# Design review of a minibinder against UPF0102 protein CT2262

The surface that this binder covered on UPF0102 protein CT2262, from Chlorobaculum tepidum, ran along a helix rich in alanines and basic residues, through a loop bearing proline and tryptophan, and onto the neighbouring strands. All structures and binding outcomes here were predicted by a computer model, and none was measured.

Target sequence: MNAPQWLGAEGEKIAARHLAAKGYRIVARNYRFHRNEIDIIAFDGEALCFIEVKTRASLGKGHPAESVTRSKQKEIARAAAGYLASLDDPWITCRFDVIAVLALSIDERSIRKYEIEHIKAAFMVGDKG

Starting binder, 63 residues: MTEVEKLLEELRRLGKEGSPEKFGPYQIAAFLLDNPDPDMGEETIDDIRIIARKYFERIEAAQ

Co-folded model of the target and the binder:
Amino acid sequence: MNAPQWLGAEGEKIAARHLAAKGYRIVARNYRFHRNEIDIIAFDGEALCFIEVKTRASLGKGHPAESVTRSKQKEIARAAAGYLASLDDPWITCRFDVIAVLALSIDERSIRKYEIEHIKAAFMVGDKG
Amino acid sequence: MTEVEKLLEELRRLGKEGSPEKFGPYQIAAFLLDNPDPDMGEETIDDIRIIARKYFERIEAAQ
């Protein structure tokens, strides 16, 4: 069963509240650069985090979030480059995170119960030697 | 040598000189240049140029 668009939007709201509760400063949501999108951009202290939110509906239990594909990593990196090019200060620490939201119960267009996993530094775009 | 090839060489050189625990715009730009694909258009190349120029300006000002 494919997840409906409203489920992803609800998962992103959950992720944003999680980040705010942890002291992150959200600077953009649903940032677009041409065909490329980043769900949430937020500061964790001095680190600028580009965050992908993955939401799944659970019926009888699902696994945690899948790893981000290489294709998706490139998409996020292109959007991140667009955001960074607009900044005055290129001397900033960056990080790519994944937030996995597992919807355990759904009522109409609302996630009533969920589990959340925040995977910091989920992929390292420049780890190729 | 093209502008892209020159930028890649400089970004790779600076990566060797930078802190290994700091990940930032330079590493993102270098990743994109090392991993081209059909979806990477001129808008991304322009962003890479901007990032690289600002990075070099910061490095020179700090020295």

Each step applied one or more swaps to the reference, meaning the best design up to that point. Target residues are identified as such, and all others belong to the binder.

## The target's tryptophan loop and adjoining strand

Step 1 was Y55M, in the binder's third helix, where tyrosine had rested against target W91. The swap was predicted to improve binding and became the reference. Methionine touched target P90 and W91 and made a backbone hydrogen bond with the latter, while I51 reached target L84. A flexible side chain may have let the helix settle closer to this loop.

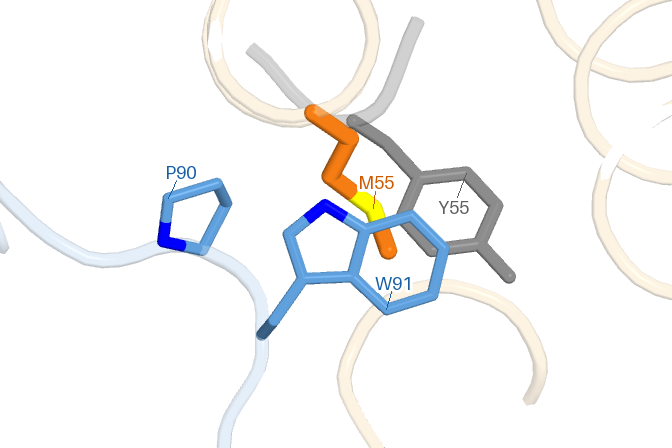
Y55M beside target P90 and W91, with the old side chain in gray, the new one in orange and target residues in blue. The close-ups each come from a single predicted structure, whose polar contacts are dashed; the text counts only contacts that most of the models share.

Step 2, K22A, shortened a loop lysine that had only grazed target T93. The variant ranked lower and was dropped. Alanine lay against target W91, but neighbouring F23 lost its backbone hydrogen bond to target C94 and its packing with target C94 and F96. That rearrangement probably outweighed new contacts near the target's C-terminus.

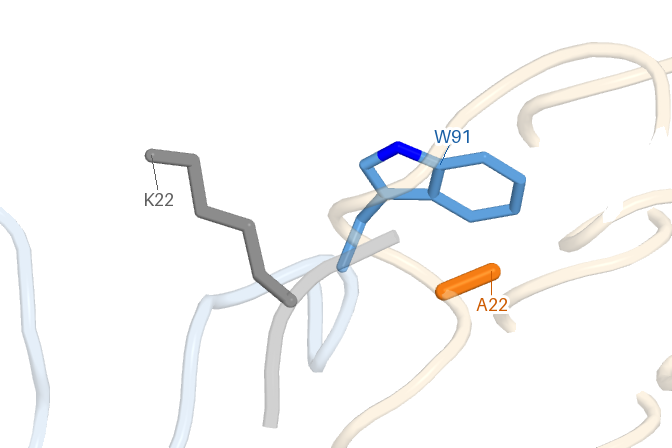
K22A near target W91, with the old binder superimposed on the new pose.

## The binder's second helix and flanking loops

In step 3, I28L changed a second-helix residue that had sat against target C94 and F96. This design was predicted to bind far worse, so isoleucine stayed. Leucine met target A77, A80 and A81 instead, and the pose shifted, separating F31 from target A77. Since the two side chains are similar in size and hydrophobicity, the likely cause was shape: leucine branches farther from the backbone.

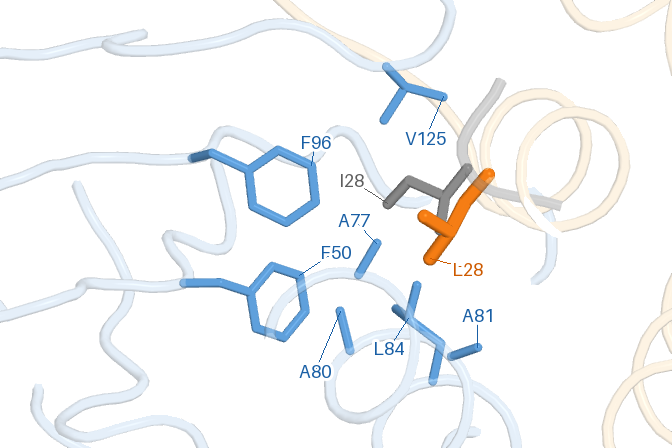
I28L among target F50, A77, A80, A81, L84, F96 and V125.

Step 4 combined F23S/M40L/D47A. In the loops, F23 had bonded to the backbone of target C94 and touched target C94, F96, M124 and V125, while M40 had leaned on target R78. Third-helix D47 had contacted target F33, A81 and A85. Predicted binding was essentially unchanged, and the reference stood. S23 and L40 made only glancing contacts, A47 kept target A81, and M55 lost its hydrogen bond. A new backbone bond between G24 and target I92 may have offset these losses.

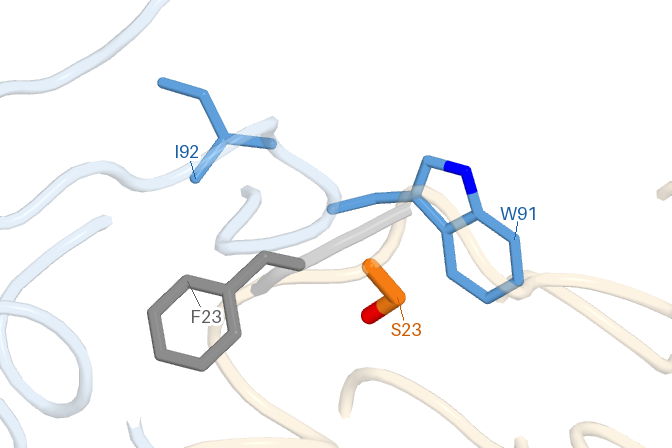
F23S near target W91 and I92, with the old binder overlaid on the new pose.

Step 5 tested P25M near the start of the second helix, where proline had nestled among target L84, P90, I92 and C94. The swap was predicted to destabilize the complex severely and was discarded. No reliable pose emerged, so the reason is uncertain, but a compact ring may fit where a long side chain cannot.

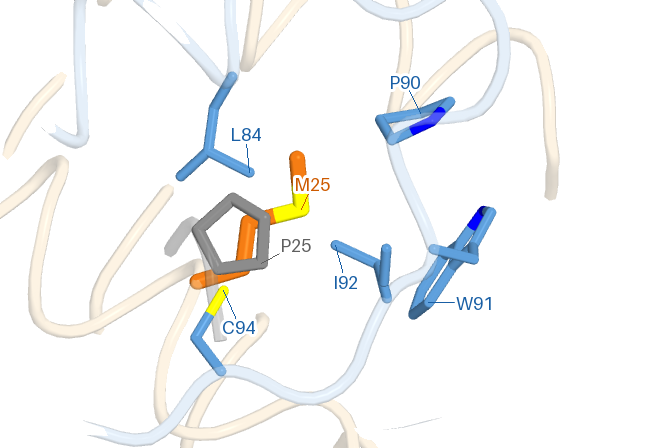
P25M with target L84, P90, W91, I92 and C94.

## Along the binder's third helix

Step 6, K54M, replaced a lysine that had hydrogen-bonded to the backbone of target A85 and L87 and touched target P90. Binding was predicted to be impaired, and lysine was retained. Methionine kept the proline contact but made neither bond. The lysine's amino group probably satisfied exposed carbonyls at the end of the target helix, which methionine's side chain cannot do.

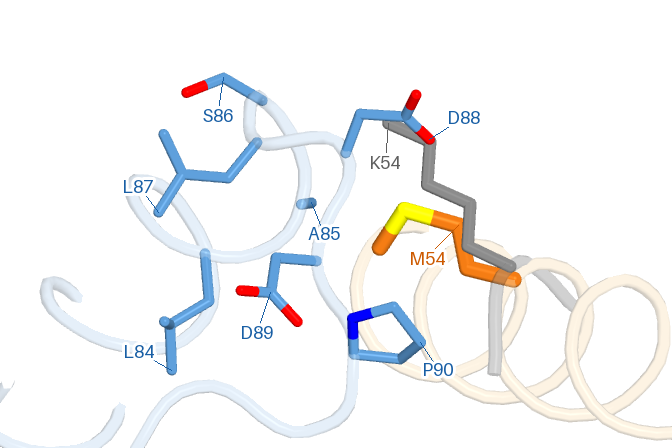
K54M beside the target stretch from L84 to P90.

Step 7 took D47A alone, removing the aspartate that had lain against target F33, A81 and A85. It ranked slightly higher and was carried forward. Alanine touched only target A81, so the small benefit plausibly came from taking a charge off a nonpolar patch.

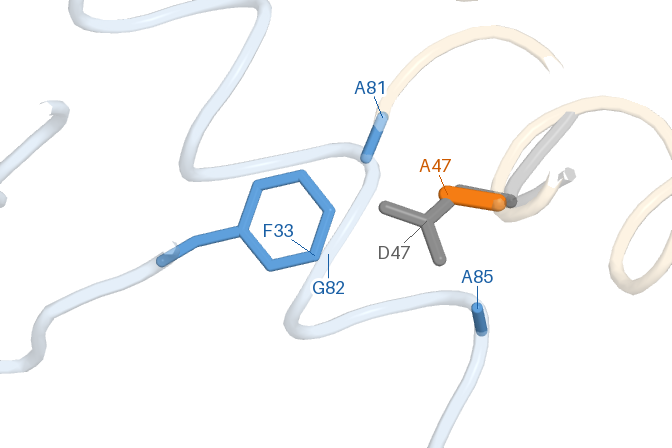
D47A facing target F33, A81, G82 and A85.

In step 8, A47T enlarged that alanine opposite target A81. The ranking hardly moved, and alanine remained. Threonine reached target F33, G82 and A85, while I51 lost target L84. The site seemed to accept either small, uncharged residue.

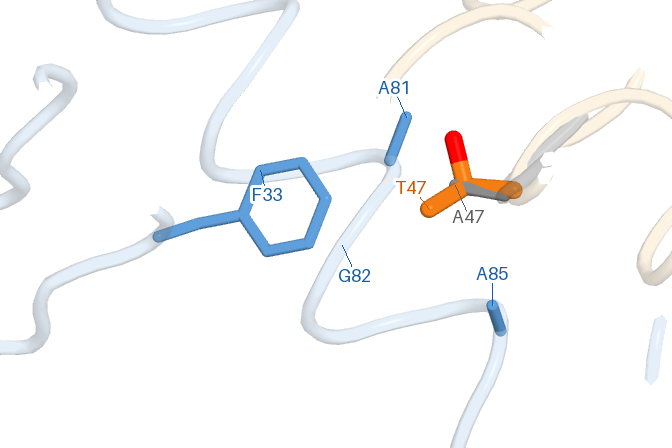
A47T facing target F33, A81, G82 and A85.

Step 9 was R58K, at an arginine that had formed a salt bridge with target D89 and rested on target W91. The variant was predicted to bind about as well and was not adopted. Lysine touched both residues without the bridge, suggesting that this ion pair contributed little.

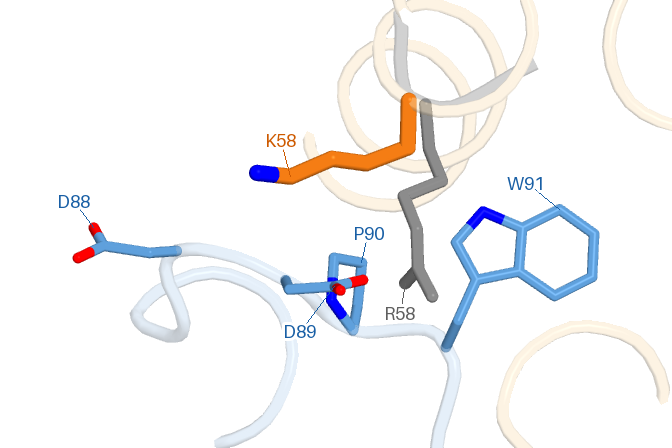
R58K alongside target D88, D89, P90 and W91.

Step 10, E43T, shortened a glutamate that had contacted target F33 and H34. Predicted stability stayed level, leaving the reference in place. Threonine kept only target H34, while D39 and T44 took over from M40 at target R78. This edge of the interface could apparently trade contacts at little cost.

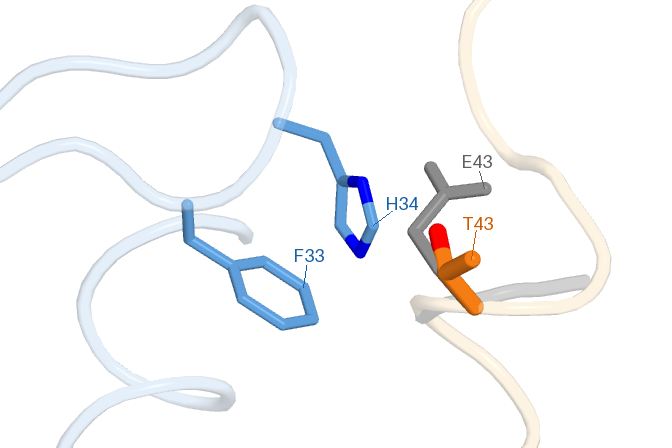
E43T next to target F33 and H34.

## The binder's loops and the centre of the interface

Step 11 joined F23S/I28T/R58K. F23 and I28 had shared target C94 and F96, with F23 also supplying a backbone bond, and R58 had paired with target D89. The combination ranked about even with the reference and was set aside. S23 hydrogen-bonded to the backbone of target P90, T28 met target A77, A81, L84 and M124, and K58 touched target P90 and W91. With G24 again bonded to target I92, gains on the target loop may have balanced losses on its strand.

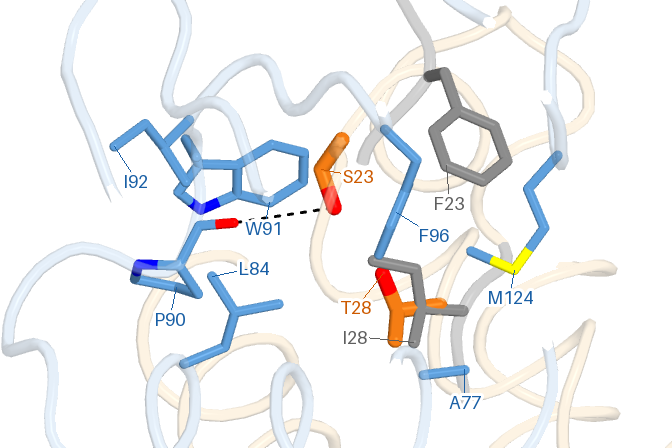
I28T and F23S with target A77, L84, P90, W91, I92, F96 and M124.

Step 12 tried S19G/F23S/R58K. Loop residue S19 had lacked a consistent partner, F23 had covered target C94, F96, M124 and V125, and R58 had engaged target D89 and W91. Together the swaps were predicted to stabilize the complex slightly, giving a new reference. G19 brushed target W91, while P20, S23 and K58 lay against it. G24 bonded to target I92, and R12 formed a salt bridge with target D127. Glycine may have eased the loop into this arrangement, but its effect was not isolated.

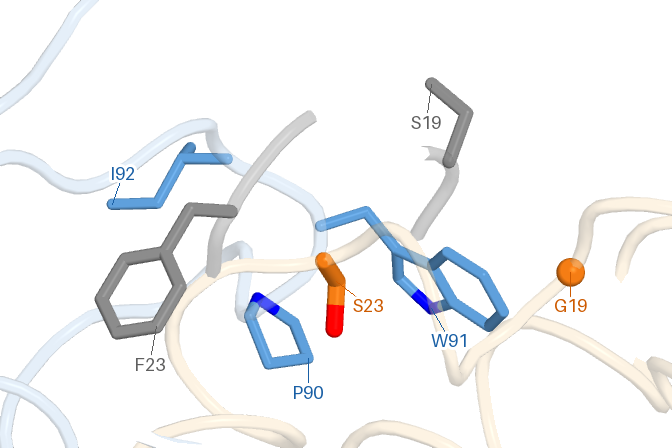
F23S and S19G near target P90, W91 and I92, with the old binder superimposed on the new pose.

Step 13, M40G, removed the loop side chain that had leaned on target R78. The design was predicted to bind worse and went no further. Glycine made no lasting contact. Despite new contacts elsewhere, G24 lost its bond to target I92 and P25 parted from target P90. Added flexibility in the loop may have altered how the whole binder sat.

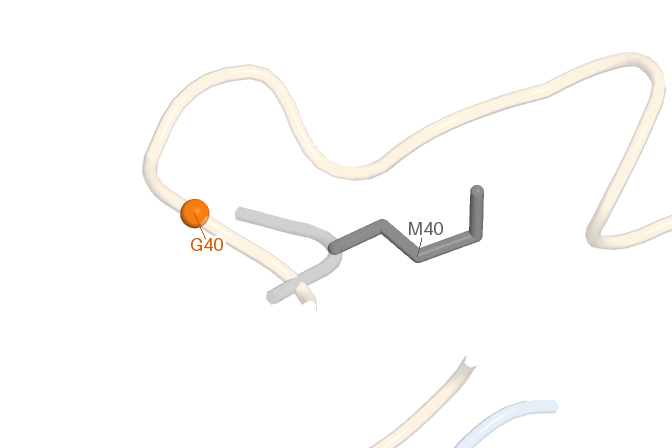
M40G, with the old binder overlaid on the new pose and no target residue near enough to draw.

Step 14 introduced P25Y/M40W/A47F. Proline had touched target L84, P90 and I92, methionine target R78, and alanine target A81. The variant ranked far lower and was rejected. It could not be placed on the target with confidence. Crowding by aromatic rings was a plausible cause, and the loss of proline echoed step 5, but no single swap could be blamed.

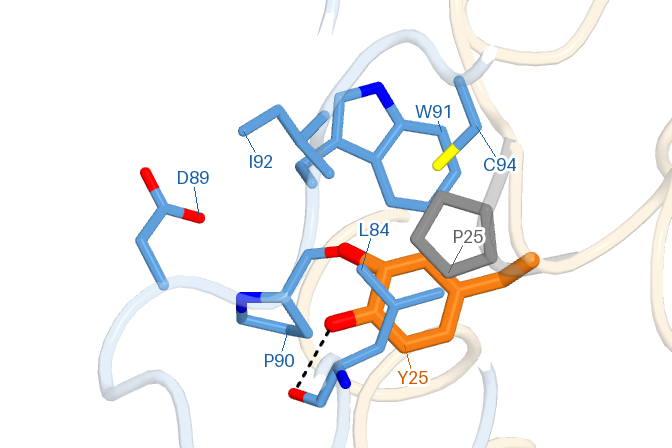
P25Y with target L84, D89, P90, W91, I92 and C94.

Step 15 introduced P20F/I28T/D34E. Loop residue P20 had rested on target W91. In the second helix, I28 had by now spanned target A77, A81, C94 and F96, and D34 had lacked a regular partner. The set was predicted to improve binding and became the reference. F20 covered target P90 and W91, T28 sat against target A77, A81 and L84, and E34 stayed free. Aromatic packing on the loop or threonine's fit against the helix may have helped, though their shares could not be separated. M40 lost target R78, suggesting that this contact was dispensable.

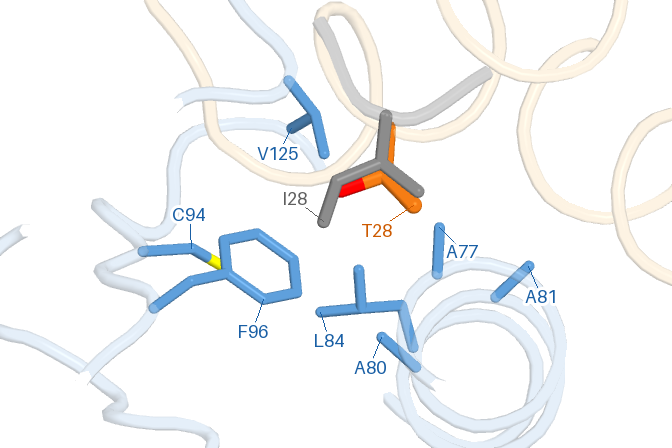
I28T among target A77, A80, A81, L84, C94, F96 and V125.

Step 16, G24V, added a side chain at the start of the second helix, where glycine had bonded backbone to backbone with target I92. The complex was predicted to be destabilized, so glycine stayed. Valine reached target C94 and F96, but the backbone bond disappeared, as did the contacts of F20 and S23 with target P90. Its bulk probably held the two backbones apart.

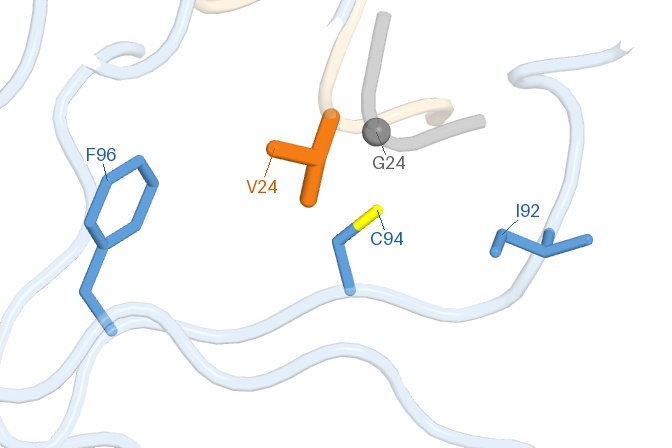
G24V beside target I92, C94 and F96.

Step 17 made the swaps F20L/T28V/D46E. F20 had covered target P90 and W91, T28 had met target A77, A81 and L84, and third-helix D46 had made no persistent contact. The result ranked much the same, and the reference held. Leucine kept both loop partners, valine touched target A81, L84 and F96, and E46 remained unengaged. Neither the aromatic ring nor the hydroxyl appeared essential, although opposing effects could have cancelled.

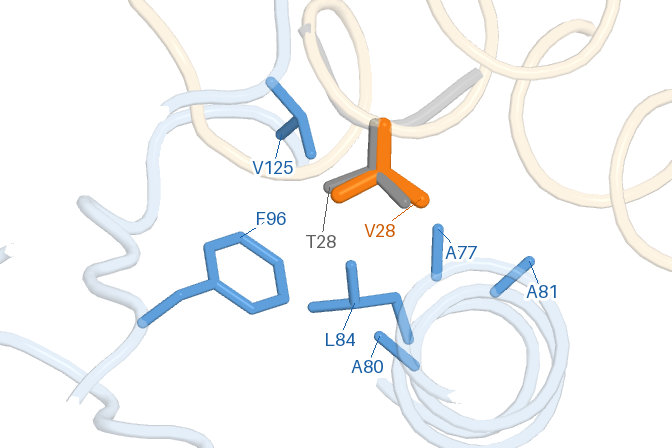
T28V among target A77, A80, A81, L84, F96 and V125.

## The interface as a whole

The best design was that of step 15, carrying S19G/P20F/F23S/I28T/D34E/D47A/Y55M/R58K. It ranked far higher than the start, and its interface was predicted with confidence.

Final sequence: MTEVEKLLEELRRLGKEGGFEKSGPYQTAAFLLENPDPDMGEETIDAIRIIARKMFEKIEAAQ

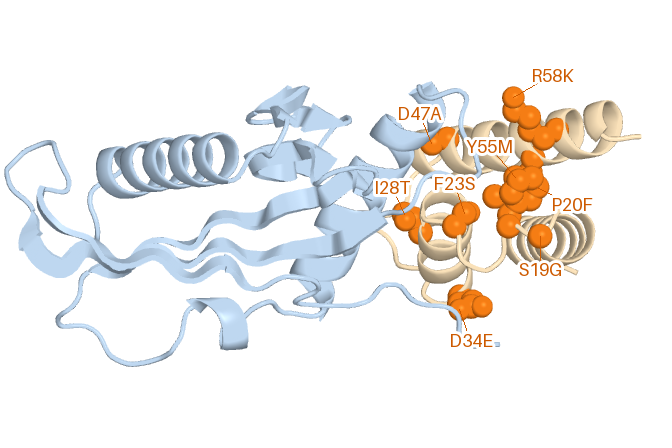
The whole final complex, with the target in pale blue, the binder in pale orange and side chains that differ from the start as orange spheres.

The predictions favored a close fit to the target loop from P90 to I92. That meant glycine at binder position 24 for backbone pairing and proline at 25, accompanied in the best design by serine at 23 and phenylalanine at 20, where leucine also appeared acceptable. Methionine was preferred to tyrosine at 55, although its early contacts did not persist in the final interface.

Against the target helix, the predictions favored lysine at 54 to bond with the backbone, a small uncharged residue at 47, and a beta-branched one (isoleucine, threonine or valine) at 28. F31, L32, I50 and I51 supplied nonpolar packing and D37 paired with target R78, but these were never varied. Positions 43 and 58 tolerated the swaps tried. The choices to avoid, by these predictions, were leucine at 28 and large residues at 25 above all, followed by valine at 24, methionine at 54, alanine at 22 and glycine at 40.